# A nanobody at the acidic loop of a helix-turn-helix regulator

A glutamate sits in a loop just beyond a helix of the target, a helix-turn-helix transcriptional regulator from Amycolatopsis. With a second glutamate nearby it forms an acidic patch, flanked by leucines and exposed backbone groups. The binder is a nanobody (VHH). All structures and effects described here come from modelling, and none has been checked by experiment.

Target sequence: MFTEPAGVRIAGTRLRQLRKLTGSNLKTFAAQIGCSFQYLSQLERGTRKHVGPALFVRICDELEIARTQRRELIDESASEAAA

Starting nanobody: EVQLVESGGGVVQPGGSLRLSCAASGSTVRNNRLAWYRQAPGKQRELVALIRRDGSITSADSVKGRFTISRVNAKDTVYLQMNSLRPEDTALYYCYMLRFRPTGPSPYWGQGTLVTVSS

Here is the predicted structure of the unmutated complex.
Amino acid sequence: MFTEPAGVRIAGTRLRQLRKLTGSNLKTFAAQIGCSFQYLSQLERGTRKHVGPALFVRICDELEIARTQRRELIDESASEAAA
Amino acid sequence: EVQLVESGGGVVQPGGSLRLSCAASGSTVRNNRLAWYRQAPGKQRELVALIRRDGSITSADSVKGRFTISRVNAKDTVYLQMNSLRPEDTALYYCYMLRFRPTGPSPYWGQGTLVTVSS
């Protein structure tokens, strides 16, 4: 509780699904949000689990999802398991 | 039933211009994500330009200053104005719409229109 990570735990599988709907491949989408395609791939595959708040907002904006739907991209399963 | 029908492709000399049109039926273009993609022989499909729901536009660096995406909501039509065409612009050009519905976003692709730039 007192030492929570600064970033957002991202739901990588859902991110991949929504990115594919934009019609953009990894390289194109990564350029639009301002990161490397390798970094984006790590988020989608789950080998990197957290993303900073600013990048998380850019991801949501590029996916064009409503602010009320941003929870779809948050992986809450690990917060339930962490004590 | 949503359909996207492209037109305006053809053969043009280097330095020439073409305007591609994409007519949507079964859906409006208002408040949806719209794009033009292209695929040259032996290459991966690449983004040319997109217009977001809020009207903001992104274009590929290779076409900035030469190609302009636009939409006319009253006609349910998306355009790609292509100026100063080069041989490397030769490709099959696809219209794309991501339609936002309460049940989630739904993608639609046109059949493509061929642009050939050669002397």

Numbering is sequential along each chain and follows no antibody scheme. In the starting model, binder R33, R52, R53 and F100 gather around target E64, the loop glutamate, with R33 and R52 also reaching target E62. Binder Y96, L98, P105 and P107 meet target L21. Every mutation is made in the binder, on the current lead, which is at first the starting design.

## 1. Position 32

The mutation is N to Q at position 32, a CDR1 residue with no steady target contact. Judged against the current lead, it confers essentially no change in predicted binding and is not kept. The longer amide also makes no lasting contact, which probably explains the indifference.

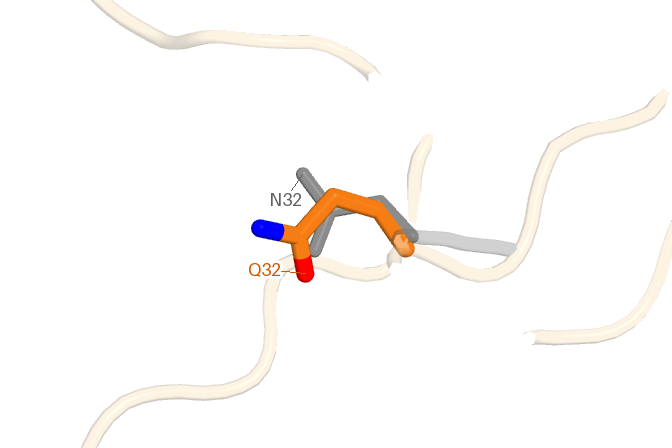
N to Q at position 32, with the old side chain gray and the new one orange; target residues, blue in these close-ups, are too distant to appear. In every panel, a dashed line is a polar contact in that particular model; the discussion ignores those that don't recur across predictions.

## 2. Positions 50, 53 and 96

This mutant combines L to Y at position 50, R to K at position 53 and Y to F at position 96. In CDR2, L50 grazes target Q32 and E62, while R53 lies against target E64 and hydrogen-bonds with it. In CDR3, Y96 hydrogen-bonds to the backbone of target L21 and rests on T22 and G23.

The variant is predicted to bind far worse, with no reliable docking arrangement. Losing the hydroxyl at 96 or adding bulk at 50 could be responsible, but the effects cannot be separated.

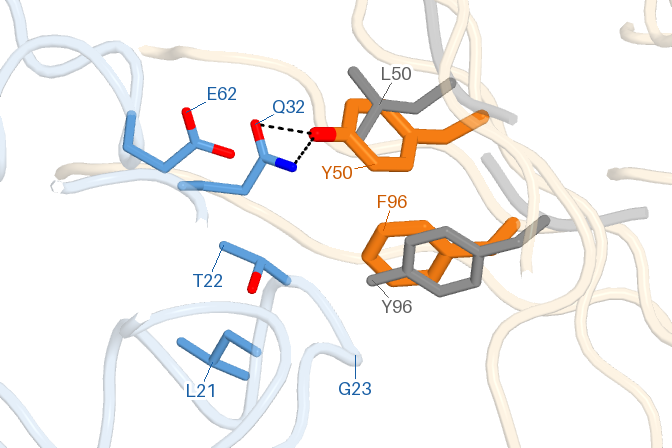
Y to F at position 96 and L to Y at position 50, with target L21, T22, G23, Q32 and E62.

## 3. Position 33

Next is R to S at position 33, in CDR1. The arginine forms salt bridges with target E62 and E64, hydrogen-bonds to the E62 backbone and leans on E64. Grafting serine onto the current lead greatly loosens its predicted grip, and the model cannot place the binder with confidence. Short and neutral, serine presumably can neither span the glutamates nor offset their charge.

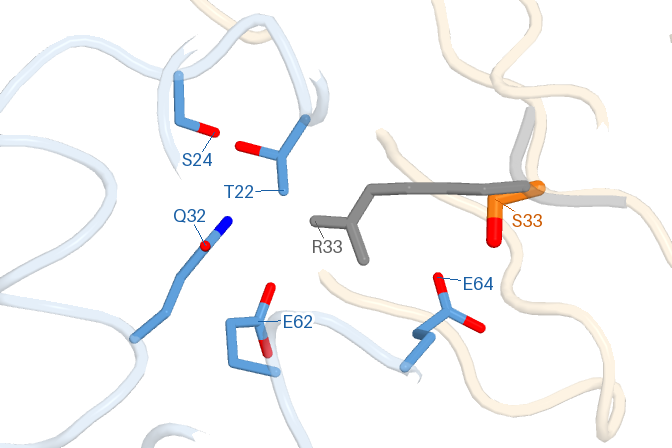
R to S at position 33, overlaid on the lead's pose, with target T22, E62 and E64.

## 4. Position 52

The mutation is R to K at position 52, where the CDR2 arginine pairs with target E62 and lies against E64. It yields a binder expected to grip more firmly, and this becomes the current lead. Lysine keeps the same salt bridge and packing, so the contacts do not explain the gain. Its smaller charged tip may fit more easily beside binder R33.

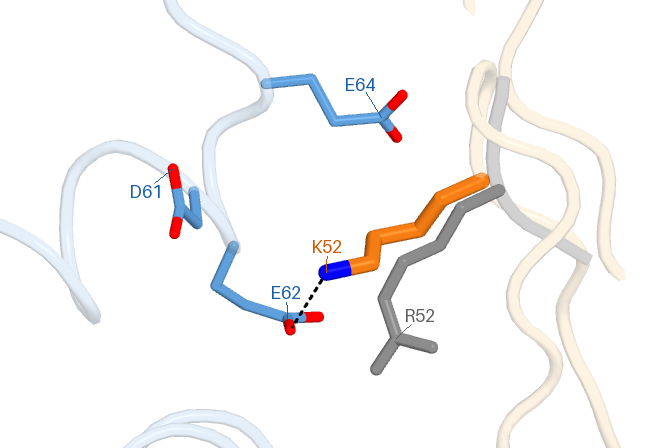
R to K at position 52, with target D61, E62 and E64.

## 5. Positions 96, 105 and 107

CDR3 receives Y to L at position 96, P to G at position 105 and P to Y at position 107. Y96 bonds to the backbone of target L21 and touches T22, and both prolines rest on L21.

Introduced together, these give a predicted affinity that is severely compromised, and no dependable pose emerges. Leucine lacks the hydrogen-bonding hydroxyl, and removing prolines may slacken the loop; either could contribute.

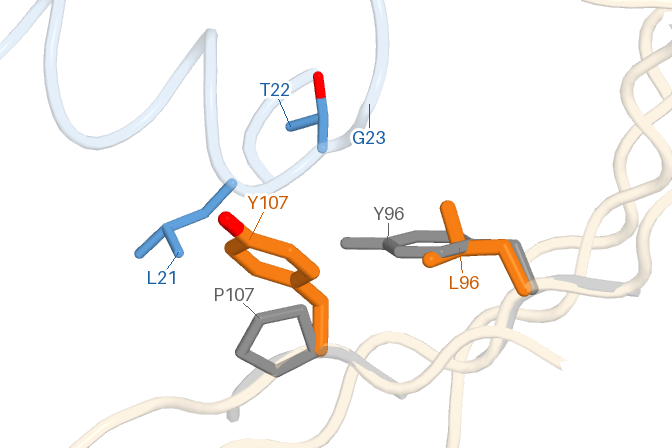
P to Y at position 107 and Y to L at position 96, overlaid on the lead's pose, with target L21, T22 and G23.

## 6. Position 100

The mutation is F to Y at position 100, whose ring lies against target E64 from CDR3. The predicted call: worse. Tyrosine keeps that packing and adds hydrogen bonds to E64 and the backbone of target L63, while binder L47 loses touch with target T28. The new bonds may not repay the cost of stripping water from the hydroxyl.

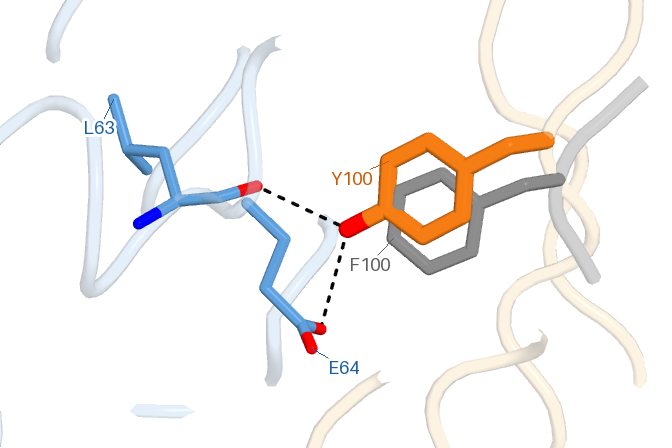
F to Y at position 100, with target L63 and E64.

## 7. Positions 50, 53 and 101

This mutant carries L to T at position 50, R to K at position 53 and R to S at position 101. L50 skims target Q32 and E62. R53 has packing, hydrogen bonds and, in this lead, a salt bridge with target E64. R101, in CDR3, has no steady partner.

Judged against the current lead, the set confers greatly improved predicted binding, and all three mutations are carried forward.

The pose shifts. T50 brushes target T22, K53 keeps the packing and backbone-mediated bonds to E64 without the salt bridge, and the backbone of S101 bonds to target Q69. Binder P105 gains target L18. In the framework, L47 moves from target T28 to G23, while Y37 loses its bond to the T22 backbone and its packing on G23. Smaller side chains may let the nanobody settle differently, but no single mutation can take the credit.

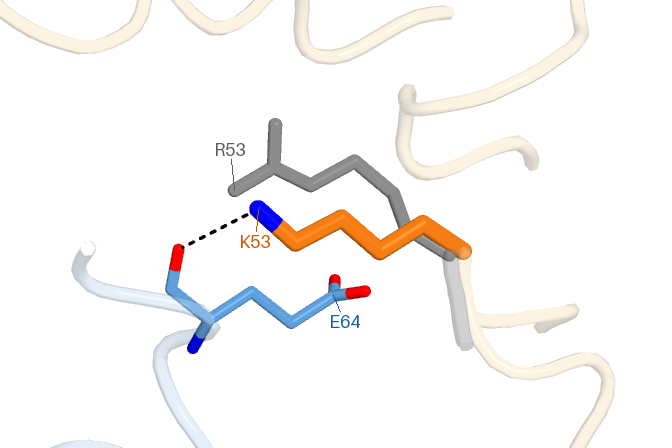
R to K at position 53, with target E64.

## 8. Position 58

The mutation is T to Y at position 58, a CDR2 residue in faint contact with target Q32. The variant is predicted to bind about as well, and the lead stands. The ring reaches target T28, but this apparently peripheral contact adds little.

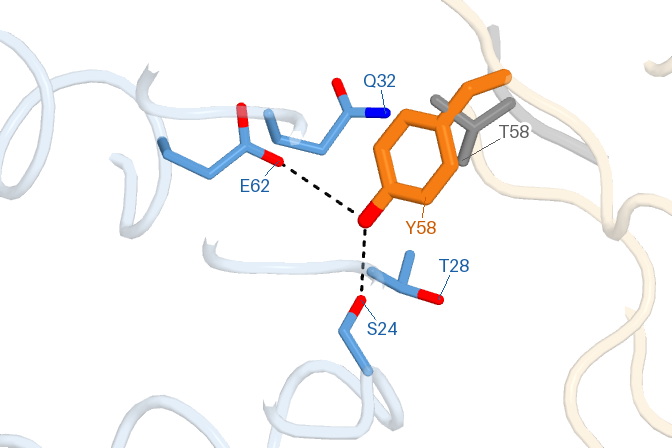
T to Y at position 58, with target S24, T28, Q32 and E62.

## 9. Positions 58, 100 and 105

Here T to Y at position 58 joins F to Y at position 100 and P to L at position 105. The old residues graze target Q32, lie against E64 and rest on L18, respectively. Grafting the set onto the current lead loosens its predicted grip.

Y58 packs and hydrogen-bonds with target T28. Y100 bonds to the target L63 backbone and lies along L63, E64 and I65, while L105 trades L18 for I65. Binder L98 gains target T22, but R33 loses its packing on E64, and binder D54 comes close to that like-charged residue. Disturbance around E64 may outweigh the added contacts.

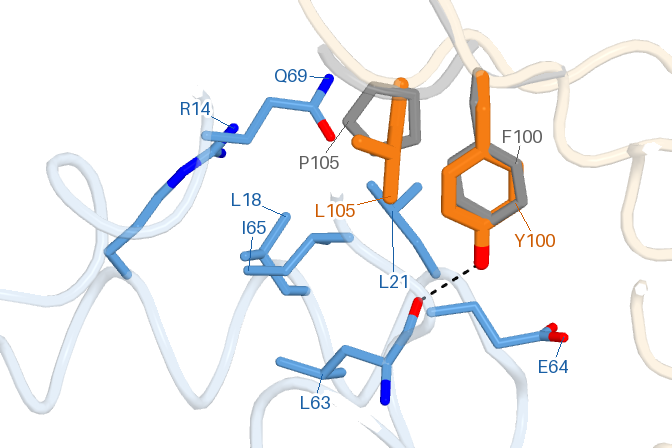
P to L at position 105 and F to Y at position 100, with target L18, L63, E64 and I65.

## 10. Positions 58, 96 and 102

The mutations are T to I at position 58, Y to D at position 96 and P to I at position 102. T58 skims target Q32, Y96 bonds to the target L21 backbone, and the backbone of P102, in CDR3, bonds to target Q69.

They yield a binder expected to grip far less firmly, with no trustworthy placement. Aspartate cannot donate tyrosine's hydrogen bond and brings negative charge toward an acidic site, making it a plausible but unproven cause.

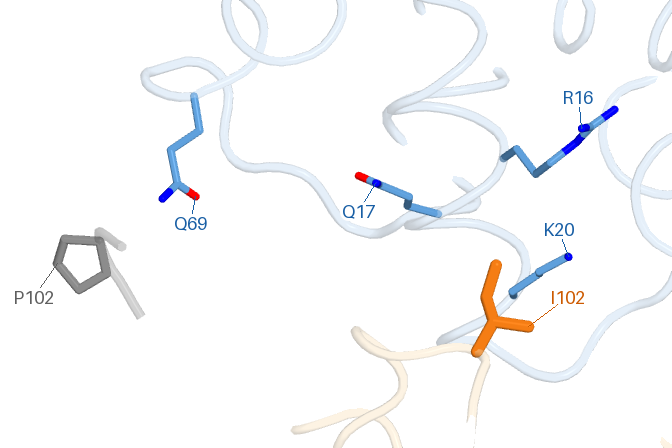
P to I at position 102, overlaid on the lead's pose, with target R16, Q17, K20 and Q69.

## 11. Position 54

The mutation is D to R at position 54, in CDR2, where aspartate only brushes target E64. Introduced into the binder, it leaves predicted affinity roughly conserved and is not adopted. Arginine makes equally marginal contact and forms no salt bridge, suggesting that charge matters little this far out.

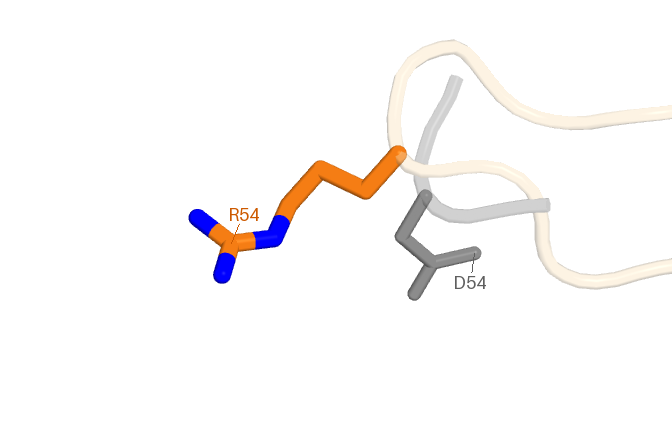
D to R at position 54, with no target residue near enough to be drawn.

## 12. Position 52

K to R at position 52 restores the starting residue, replacing a lysine that pairs with target E62 and lies against E64. The predicted call: worse. Arginine makes the same contacts, which again leave the difference unexplained. The preference for lysine nevertheless holds both before and after the pose shift.

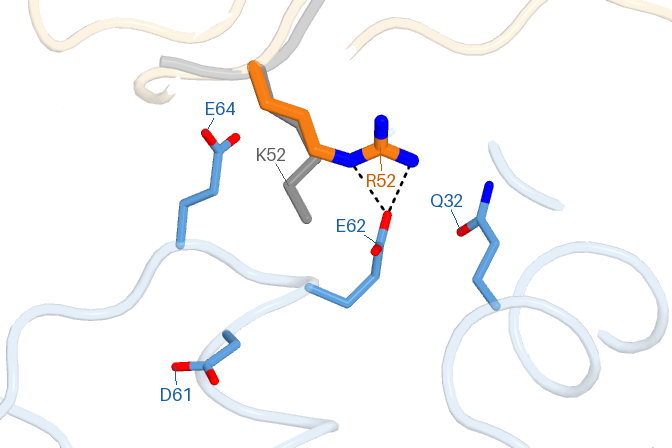
K to R at position 52, with target Q32, D61, E62 and E64.

## 13. Positions 33, 98 and 100

This mutant combines R to K at position 33, L to I at position 98 and F to Y at position 100. R33 bridges the target glutamates, bonds to the E62 backbone and lies against T22 and E64. L98, in CDR3, rests on target L21, and F100 on E64.

Judged against the current lead, the set confers greatly diminished predicted binding, and the docking becomes uncertain. Lysine may be unable to reproduce arginine's spread of bonds, although the accompanying mutations, including a tyrosine already disfavored alone, prevent a firm attribution.

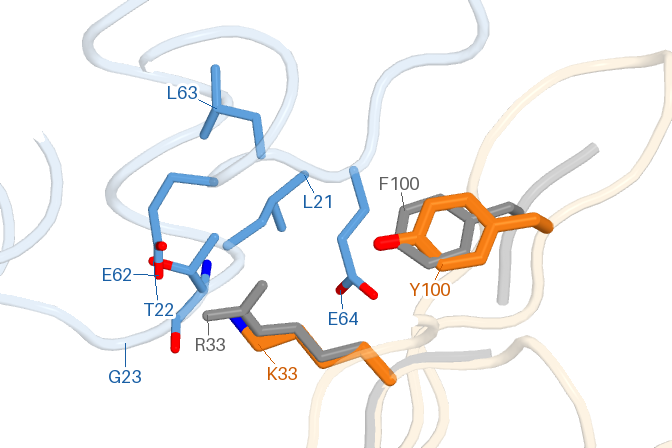
R to K at position 33 and F to Y at position 100, overlaid on the lead's pose, with target T22, E62, L63 and E64.

## 14. Position 100

F to Y at position 100 now appears alone in the shifted pose, where phenylalanine still lies against target E64. The variant is predicted to bind worse. Tyrosine again keeps the packing and bonds to E64 and the target L63 backbone. The repeated result suggests that this spot suits a nonpolar ring, even with hydrogen-bond partners available.

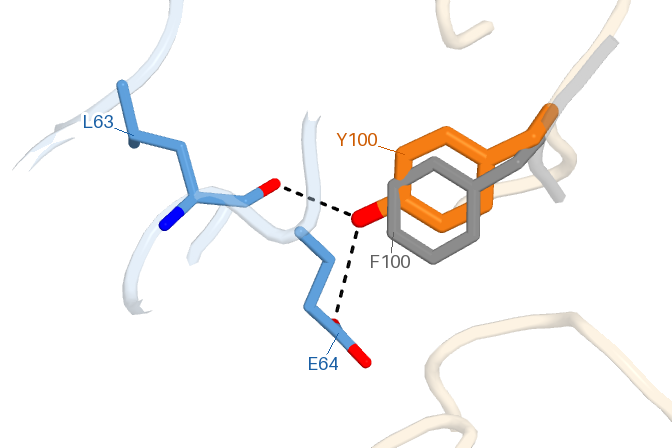
F to Y at position 100, with target L63 and E64.

## 15. Positions 53, 96 and 107

The mutations are K to I at position 53, Y to D at position 96 and P to E at position 107. K53 packs and hydrogen-bonds with target E64, Y96 bonds to the target L21 backbone, and P107 rests on L21.

Grafting them onto the current lead sharply loosens its predicted grip, leaving no credible pose. Together they remove positive charge and put carboxylates beside a leucine, both probably poor matches for this surface.

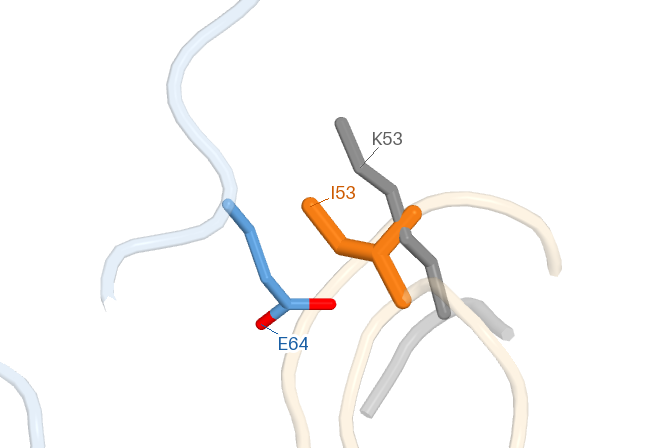
K to I at position 53, overlaid on the lead's pose, with target E64.

## 16. Positions 96, 100 and 101

This mutant has Y to F at position 96, F to I at position 100 and S to G at position 101. Y96 bonds to the target L21 backbone, F100 covers target E64, and the S101 backbone bonds to target Q69.

The result is a binder expected to grip far less firmly, and its position on the target is unresolved. The missing hydroxyl, the lost ring and a more flexible backbone are all possible causes.

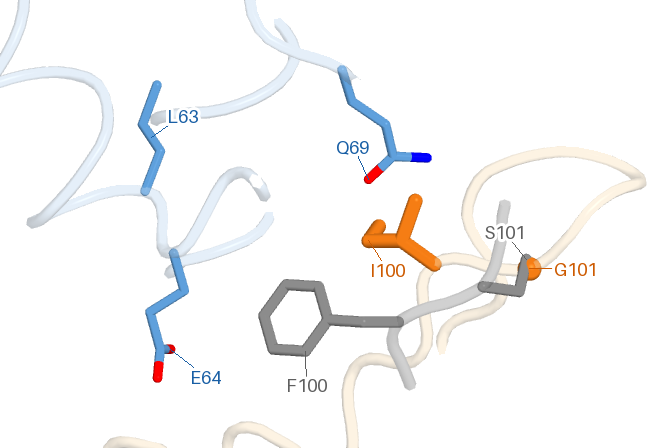
F to I at position 100 and S to G at position 101, overlaid on the lead's pose, with target L63, E64 and Q69.

## 17. Positions 102, 103 and 107

CDR3 receives P to L at position 102, T to Y at position 103 and P to Y at position 107. The P102 backbone bonds to target Q69, T103 grazes Q69, and P107 rests on target L21. Introduced together, they give a predicted affinity that is badly compromised.

L102 only brushes Q69, Y103 finds no steady partner, and Y107 stays on L21. Binder F100 moves from target E64 to L18, P105 loses L18, and L98 gains target T22. The prolines may help hold the loop so that F100 faces E64.

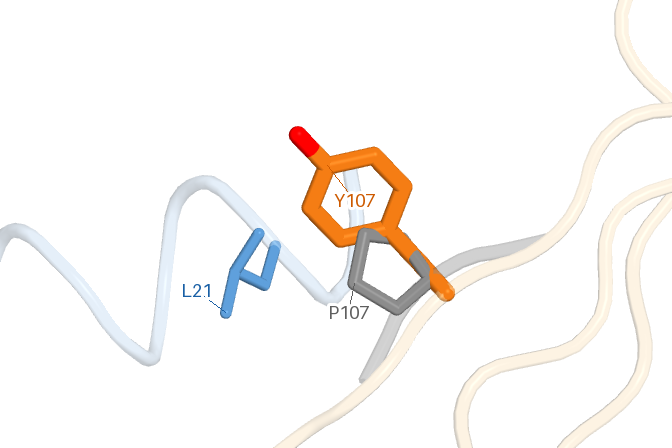
P to Y at position 107, with target L21.

## 18. Position 105

The mutation is P to L at position 105, where proline rests on target L18. The predicted call: far worse. Leucine still touches L18, and binder L98 gains target T22, so the contacts do not account for the loss. Proline's constraint on the backbone may be what matters. The penalty appears to depend on context, since mutant 9 contains this mutation and suffers less.

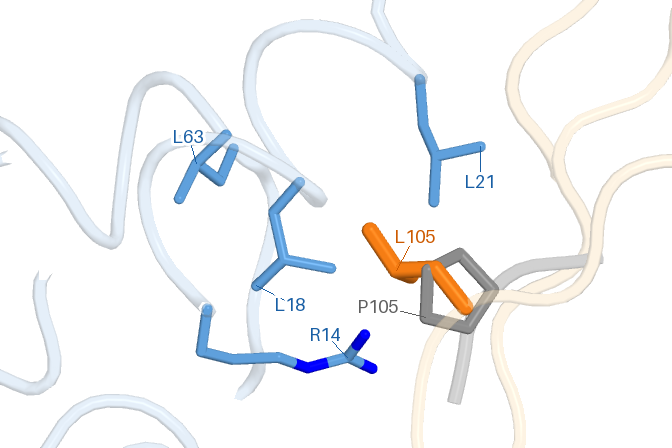
P to L at position 105, with target R14, L18, L21 and L63.

## The resulting design and its site

The best design is mutant 7, which carries T50, K52, K53 and S101. It is predicted to bind far better than the starting nanobody, with moderate confidence in the modelled interface.

Final nanobody: EVQLVESGGGVVQPGGSLRLSCAASGSTVRNNRLAWYRQAPGKQRELVATIKKDGSITSADSVKGRFTISRVNAKDTVYLQMNSLRPEDTALYYCYMLRFSPTGPSPYWGQGTLVTVSS

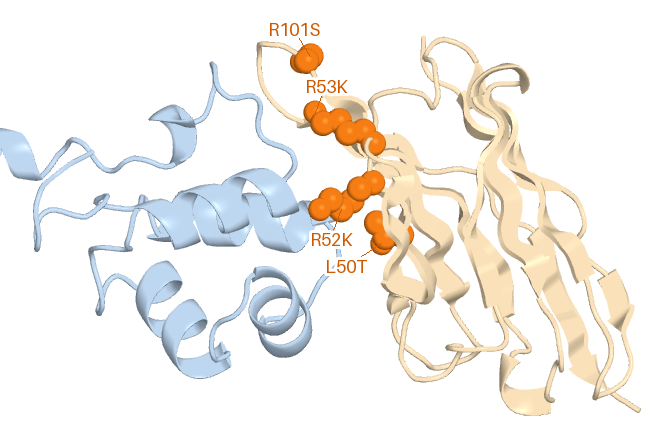
The final complex, with the target pale blue, the binder pale orange and the side chains that differ from the start as orange spheres.

At target E62 and E64, the predictions favor well-placed positive side chains: arginine at binder position 33 to span both, and lysine over arginine at 52. K53 adds packing and backbone-mediated bonds, and position 100 does better with phenylalanine than tyrosine against E64.

At target L18 and L21, the modelled interface relies on nonpolar packing from binder P105, L98 and P107, with Y96 bonding to the L21 backbone. Every mutant that replaces Y96 fares far worse, though none changes it alone. Among these residues, only P105 has single-mutation support. The backbones of binder S101 and P102 engage target Q69, and the small residues at 50 and 101 are favored as a set with K53.

The predictions argue against shortening and neutralizing R33, adding a hydroxyl at 100, replacing the CDR3 prolines and, less certainly, placing acidic residues near target L21. The mutations tried at binder positions 32, 54 and 58 offer little on their own. Overall, the models favor preserving the contacts around target E64 and the shape of CDR3 over simply adding contacts.